# Side-chain swaps in an antibody Fv against a cytochrome c domain-containing protein

Target, a cytochrome c domain-containing protein from Alphaproteobacteria: MMRTATIALGAAFLTALAACQPGDAANTVEVDLAGGPRVVAASDIEAGRYIVATSGCNDCHTPMYARTGGAQPPEAEWLKGSPEPHTGPWGTSYGKNLRLTAAANSEDEWVELLSTGSSLPPMPWPSVRNMSDYDKRAIYRYIKSMKGDRGQPAPDPLPAGAAPVAPTD

Starting Fv: VH: EVQLVQSGAEVKKPGESLKISCKGSGYFDGWVYIGWVRQMPGKGLEWMGLILLYYSLAEYSPSFQGQVTISADKSITTAYLQWSSLKASDTAMYYCARIVFIGGILDLSWGQGTLVTVSS VL: DIVMTQTPLSSPVTLGQPASISCRSSQSLPYYYGFSRLSWLQQRPGQPPRLLIYEASNRASGVPDRFSGSGAGTDFTLKISRVEAEDVGVYYCMQSPQSLNTFGGGTKVEIK

Predicted starting complex, target first:
């Protein structure tokens, strides 16, 4: 007696679940998920700007940014590399000039660089490699849209125990 | 040998403009900060601001923001400190400093100072 | 802004005796970027400042080993193990991990 009633309720539950199928959720987001999650903004350039501003790129790749709490420099001067040393067991590293890096690469080469790259601390390469394809491209498009002088290469890194570059004159 | 040579002493009246200079030699290919420091008579050192020479990016301490202009001419490795309208309270010794921090070693070199006297 | 407080304001010392100068910051100084950039400067009478110590404890080139720096966080100390006549002057601490460098008020070392 109890077994037959349970089976009948099971069929009713399957019918109710069928009524809640994808057709009822027709208002879902039409985001292309082939590239994974993405930042959505008014444009890919604005998405890239948001990622740069929120992911710590300026802390190391823009001079004065971290030490001023983001008050300096203006956006026109962002991402031109930095002379601020990052010293640890690895030696000394510097934030590269990302404007020059983007200028030297196609968008596909940029995505490959961010997907497979590895370099000295404190660059958070595991986090960078995990960014979606869309977000890596958004950063590139933002940087390529920036106007003006691209600046100069950052200083070369130094291995542990190396002497600094001596002043000349 | 890094040297910073500042412009000579100045005697001015209130309301006049002034631009003093700090000319450097040595390693000036754009990764050098030049800082400006005020020392009022009988007082301590006060940071006014600094400039990243190659990019002409200036940063000011809050009490000097809008009171002075820091600028640079990278072609002659020179930084400037400028007032549009001097006050008697601007009477002080002004030092420039070259700040280089490469490979975990600080290289901090100082100019000889420029005495500015502003009196009515 | 980070406020740097030095004590004492004046340190009269007998030749050959030690001197100790304290610097306290209003906020902790150990930042990942810029690493604890606490420096000590010496200003002899009538001269520009001179770097003695950087990164709290590293002697600059040409600084005698009688000068030593120590400390972390908010509390830093400069010691002169045996004061010599040439050590007369004003000593400043300086920090640089904030938006701009700031100085302590200075400590005058003099021979009594």
């Amino acid at each position: 007696m109890m077994r037959t009633a349970t089976i009948a309720l099971g069929a009713a539950f399957l019918t109710a679940l069928a009524a809640c199928q994808p057709g009822d959720a027709a208002n879902t987001v039409e985001v292309d998920l082939a590239g994974g999650p993405r930042v959505v903004a008014a444009s890919d350039i604005e998405a890239g700007r948001y990622i740069v501003a929120t992911s710590g790129c300026n802390d190391c790749h823009t001079p004065m940014y971290a030490r001023t709490g983001g008050a300096q420099p203006p956006e026109a001067e962002w991402l031109k590399g930095s002379p601020e040393p990052h010293t640890g067991p690895w030696g000394t590293s510097y934030g590269k000039n990302l404007r020059l890096t983007a200028a030297a690469n196609s968008e596909d080469e940029w995505v490959e660089l961010l997907s497979t790259g590895s370099s000295l601390p404190p660059m958070p390469w595991p986090s960078v490699r995990n960014m979606s394809d869309y977000d890596k491209r958004a950063i590139y498009r933002y940087i390529k849209s920036m106007k003006g002088d691209r600046g100069q290469p950052a200083p070369d890194p130094l291995p542990a125990g190396a002497a600094p570059v001596a002043p000349t004159d | 040998e890094v040297q910073l040579v500042q412009s000579g002493a100045e005697v001015k009246k209130p309301g006049e403009s002034l631009k003093i200079s700090c000319k450097g030699s040595g390693y000036f290919d754009g990764w050098v900060y030049i800082g400006w420091v005020r020392q009022m008579p009988g007082k301590g050192l006060e940071w006014m601001g600094l400039i990243l020479l190659y990019y002409s990016l200036a940063e000011y301490s809050p009490s000097f923001q809008g009171q002075v202009t820091i600028s640079a001419d990278k072609s002659i490795t020179t930084a400037y400190l400028q007032w549009s309208s001097l006050k008697a309270s601007d009477t002080a010794m002004y030092y420039c400093a070259r700040i280089v921090f490469i490979g975990g070693i600080l290289d901090l070199s100082w100019g000889q100072g420029t005495l500015v006297t502003v009196s009515s | 802004d980070i406020v740097m407080t030095q004590t004492p304001l004046s340190s009269p010392v007998t030749l050959g005796q030690p001197a100790s100068i304290s610097c306290r910051s209003s906020q902790s100084l150990p930042y990942y970027y810029g690493f604890s950039r606490l420096s000590w400067l010496q200003q002899r009478p009538g001269q520009p400042p001179r770097l003695l110590i950087y990164e709290a404890s590293n002697r600059a080139s040409g600084v005698p080993d009688r000068f030593s720096g120590s400390g972390a966080g908010t509390d830093f100390t400069l010691k002169i193990s045996r004061v010599e006549a040439e050590d007369v002057g004003v000593y400043y601490c300086m920090q640089s991990p904030q938006s701009l460098n700031t100085f302590g008020g200075g400590t005058k070392v003099e021979i009594k």

The site lay in target loops rich in proline. It included a hydrophobic patch at P63, M64 and P83, the charged residues R67 and E84, and parts of the stretch from G151 to the C-terminus. Binder residues are labelled heavy or light, and unlabelled residues belong to the target. Numbering runs sequentially along each chain, without an antibody scheme.

All structures and binding outcomes here came from computational prediction, and none was measured. Each round compared a variant with the parent, the best design up to that point.

## 1. Light N101->G

Swapping light N101->G in CDR-L3 made predicted affinity fall sharply. The asparagine had formed a hydrogen bond with R67, and glycine has no side chain to replace it. Added loop flexibility may also have hurt, but the variant could not be placed reliably on the target, so both explanations remained inferences.

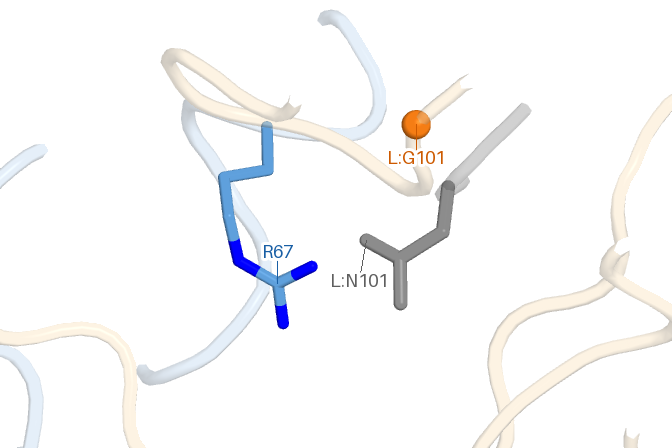
Light N101->G beside target R67, with the old side chain in gray, the new residue in orange and the target in blue. Dashes in these pictures mark polar contacts in a single prediction; the text goes by what most predictions agree on, which may be fewer bonds.

## 2. Heavy F101->R

Heavy F101->R, in CDR-H3, gave a poorer predicted binder. The phenylalanine had rested against P85, a favorable pairing of an aromatic face with a proline ring. No dependable binding geometry emerged for the variant. A flexible, charged arginine probably suited that nonpolar surface less well.

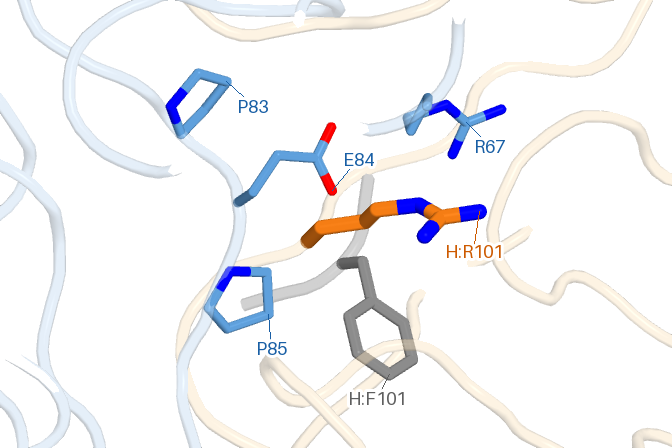
Heavy F101->R with target R67, P83, E84 and P85.

## 3. Heavy Y33->I

With heavy Y33->I in CDR-H1, predicted affinity fell steeply. The tyrosine had lain against both M64 and P83, whereas the variant's position on the target was uncertain. Isoleucine is hydrophobic too, but its short, branched shape may have been unable to span the two residues.

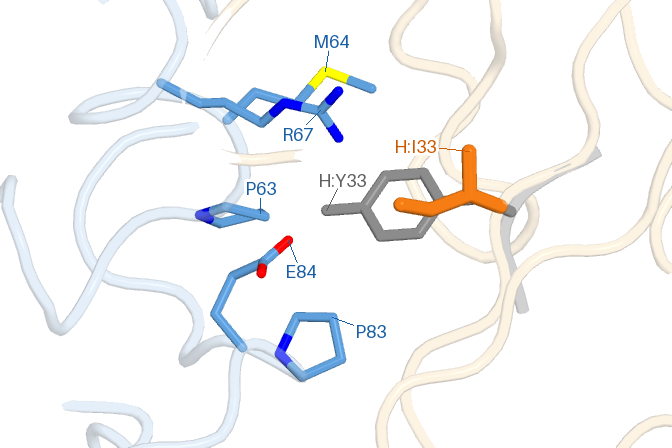
Heavy Y33->I laid onto the parent's pose, with target P63, M64, R67, P83 and E84.

## 4. Heavy Y33->R

At the same position, heavy Y33->R produced a far poorer predicted binder. Arginine has length and could in principle pair with nearby E84, but no trustworthy complex supported that idea. More likely, it put a charge where M64 and P83 favored a ring. The starting design remained the parent.

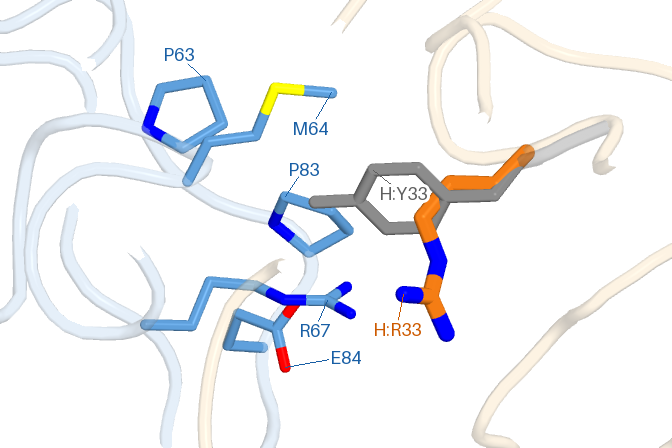
Heavy Y33->R overlaid on the parent's pose, among target P63, M64, R67, P83 and E84.

## 5. Heavy Y55->L

Predicted affinity dropped a long way after heavy Y55->L in CDR-H2. The tyrosine had fitted against P63, K80 and G151 and formed hydrogen bonds to the backbone of K80 and Q152. Leucine has neither the flat ring nor the hydroxyl, which plausibly explained the loss, although the modelled complex was too uncertain to show new contacts.

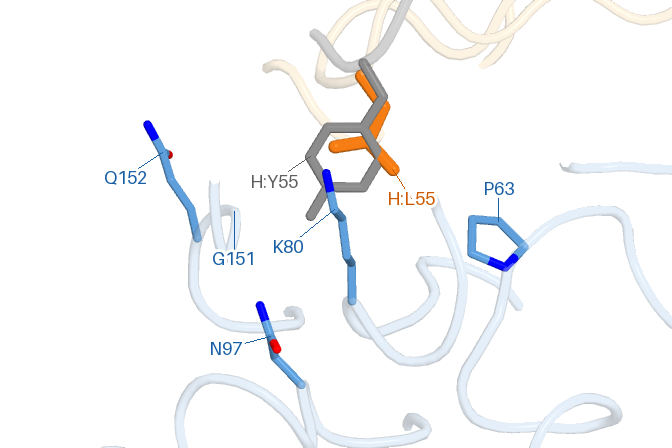
Heavy Y55->L with target P63, K80, N97, G151 and Q152.

## 6. Heavy G103->W

Heavy G103->W in CDR-H3 left predicted affinity essentially unchanged. The glycine backbone had made a hydrogen bond to Y94, while tryptophan instead lay against L158, V165, A166 and P167. Elsewhere, heavy I102 gained contact with P155 and light Y33 with T87, but heavy Y55 lost P63. The gains and losses apparently cancelled, and the swap was not kept.

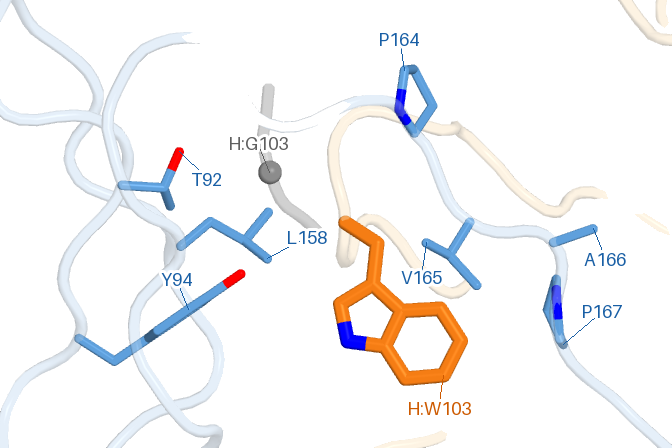
Heavy G103->W with target T92, Y94, L158 and P164 through P167.

## 7. Heavy Y54->Q

Heavy Y54->Q in CDR-H2 gave a better predicted binder. The tyrosine had only leaned on Q152, whereas glutamine kept that contact and added a hydrogen bond. An amide can both donate and accept, making it a natural partner for another glutamine.

Heavy L50 and heavy L52 also gained contact with M64. Together, these gains seemed to outweigh the losses: heavy Y55 gave up G151 and its bond to the K80 backbone, and heavy L57 lost E77. This variant became the parent.

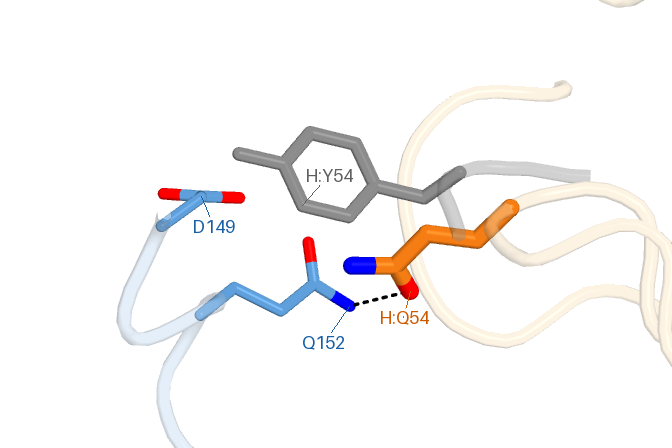
Heavy Y54->Q beside target D149 and Q152.

## 8. Light F35->T

Predicted affinity held about level with light F35->T in CDR-L1. The phenylalanine had pressed against T87, which the smaller threonine only grazed. Meanwhile, light R37 regained a salt bridge to E84 seen in the starting design. Either the ring had contributed little or the bridge compensated for it. The parent was retained.

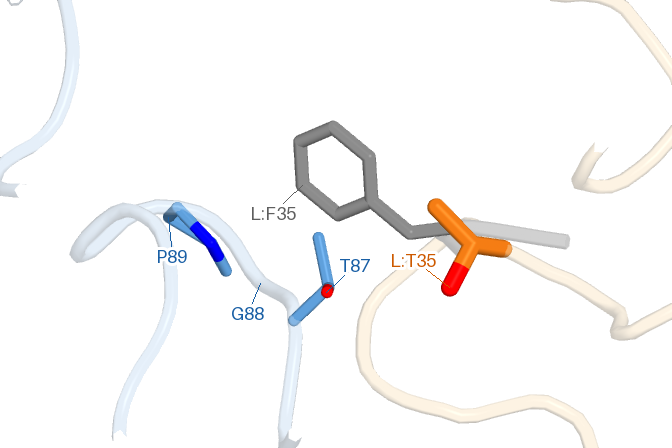
Light F35->T with target T87, G88 and P89.

## 9. Heavy L57->V

The CDR-H2 swap heavy L57->V yielded a poorer predicted binder and was set aside. Leucine had reached P63, M64 and P73. Valine kept M64 and met Q72 but lost both prolines, and farther away heavy Y27 lost P167. Being one carbon shorter, valine probably filled this hydrophobic patch less completely.

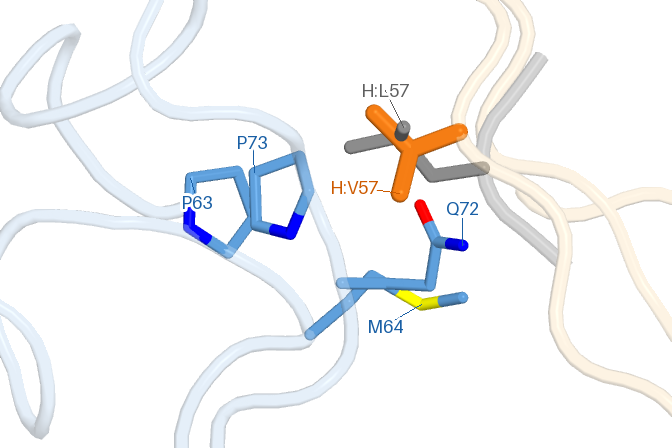
Heavy L57->V with target P63, M64, Q72 and P73.

## 10. Heavy I102->R

After heavy I102->R in CDR-H3, predicted affinity fell. In the parent the isoleucine sat against P155, while arginine lay against P167 instead. Heavy Y27 lost its own contact with P167, and heavy Q54 lost both its packing and its hydrogen bond with Q152. The long, charged side chain may have unsettled these contacts without earning a salt bridge in return.

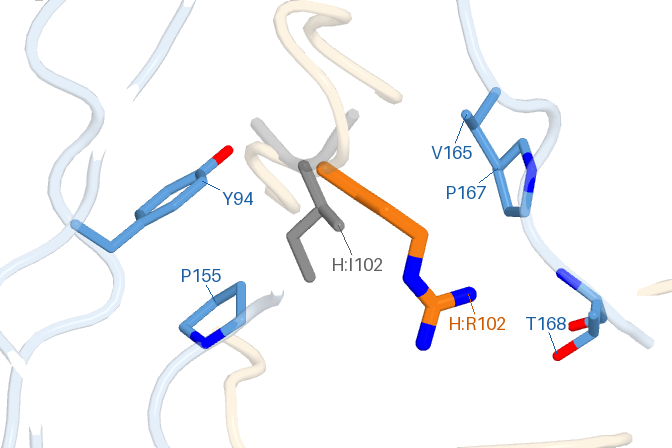
Heavy I102->R with target Y94, P155, V165, P167 and T168.

## 11. Heavy Y33->M

Heavy Y33->M made the Fv a much poorer predicted binder. In this parent, the tyrosine had a hydrogen bond to E84 as well as its contacts with M64 and P83. The methionine variant found no convincing placement. Since branched, charged and flexible nonpolar replacements had all fared badly, the position appeared to need tyrosine's ring, its hydroxyl or both.

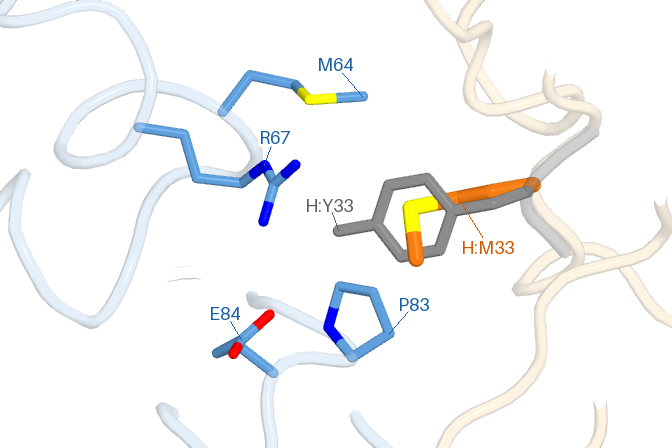
Heavy Y33->M with target M64, R67, P83 and E84.

## 12. Heavy Y55->Q

A large fall in predicted affinity followed heavy Y55->Q. The tyrosine had sat against P63 and K80, but glutamine merely brushed these residues, E77 and G81. Heavy L50 and heavy L52 lost M64, and heavy L57 traded P63 for E77, although heavy E59 gained M64. Taken with round 5, this suggested that neither a polar amide nor an aliphatic group could stand in for the aromatic side chain.

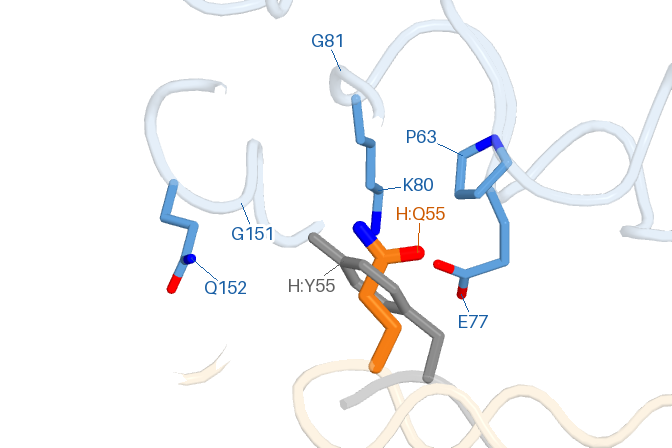
Heavy Y55->Q with target P63, E77, K80, G81, G151 and Q152.

## 13. Heavy A58->T

Predicted affinity rose with heavy A58->T in CDR-H2. The residue's own contacts did not explain this, as alanine had only skimmed M64, T68 and Q72, and threonine only skimmed M64 and Q72.

Nearby, however, heavy Y55 recovered G151 and its hydrogen bonds to the backbone of K80 and Q152, while heavy L50 and heavy L52 lost M64. The beta-branched threonine may have adjusted the loop in the tyrosine's favor. The swap joined heavy Y54->Q in the parent.

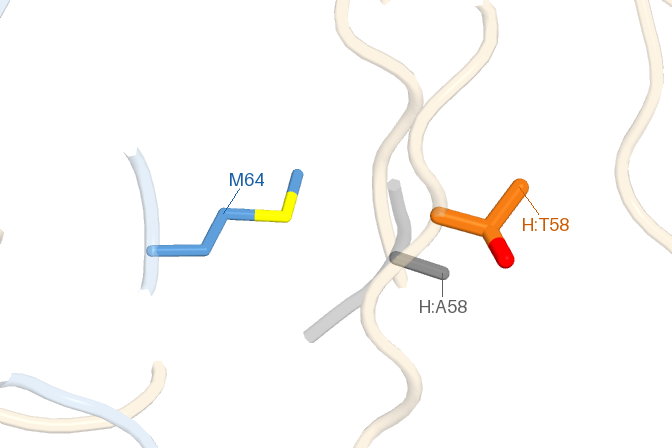
Heavy A58->T beside target M64.

## 14. Light L100->P

Light L100->P in CDR-L3 resulted in a better predicted binder and was kept. Leucine had made only glancing contact with R67, and proline had no consistent target contact at all. The gains appeared in its neighbors: the backbone of light S96 formed a hydrogen bond to R67, and light S99 settled against R67 with a hydrogen bond between their backbones. Proline restricts backbone rotation, so it plausibly held the loop in a shape suited to that arginine.

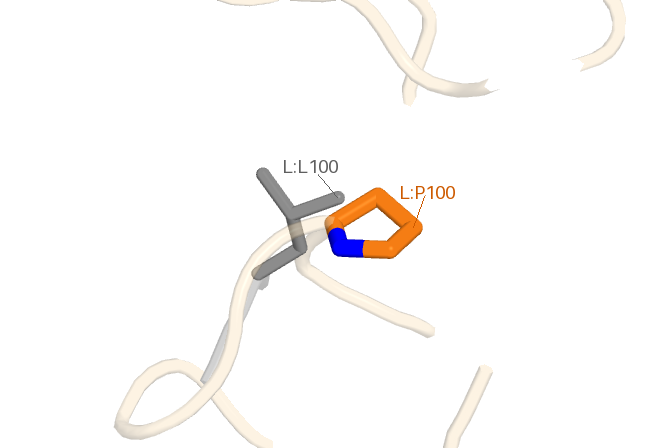
Light L100->P, with no target residue near enough to be drawn.

## The resulting design

The best design combined heavy Y54->Q / heavy A58->T / light L100->P and was a far better predicted binder than the starting Fv.

Final Fv: VH: EVQLVQSGAEVKKPGESLKISCKGSGYFDGWVYIGWVRQMPGKGLEWMGLILLQYSLTEYSPSFQGQVTISADKSITTAYLQWSSLKASDTAMYYCARIVFIGGILDLSWGQGTLVTVSS VL: DIVMTQTPLSSPVTLGQPASISCRSSQSLPYYYGFSRLSWLQQRPGQPPRLLIYEASNRASGVPDRFSGSGAGTDFTLKISRVEAEDVGVYYCMQSPQSPNTFGGGTKVEIK

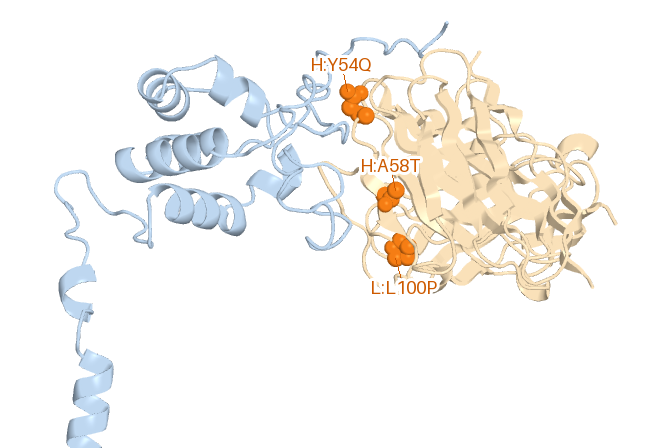
The whole final complex, with the target in pale blue, the binder in pale orange and the side chains that differ from the start as orange spheres.

## What this target wanted from a binder

The predictions favored aromatic side chains against the proline-rich loops, above all heavy Y33 on M64 and P83, and heavy Y55 on P63 and K80 with hydrogen bonds to the target backbone. Heavy F101 on P85 fitted the same pattern. So did heavy W31, which covered P83, P153 and P155, although it was never varied. Leucine was preferred to valine at heavy 57, and glutamine to tyrosine at heavy 54, though its hydrogen bond to Q152 did not persist in the final model.

Around R67, the predictions favored polar partners, with light N101 and the CDR-L3 backbone supplying hydrogen bonds. Heavy E59 formed a salt bridge to R67 and light R37 another to E84, but neither was tested by a swap. Threonine at heavy 58 and proline at light 100 seemed to help indirectly, by positioning their neighbors.

The changes to avoid, by these predictions, were nonaromatic replacements at heavy 33 or heavy 55, removal of the side chain at light 101, shortening of heavy 57, and arginine at heavy 101 or heavy 102. Extra bulk at heavy 103 and a smaller side chain at light 35 made little predicted difference.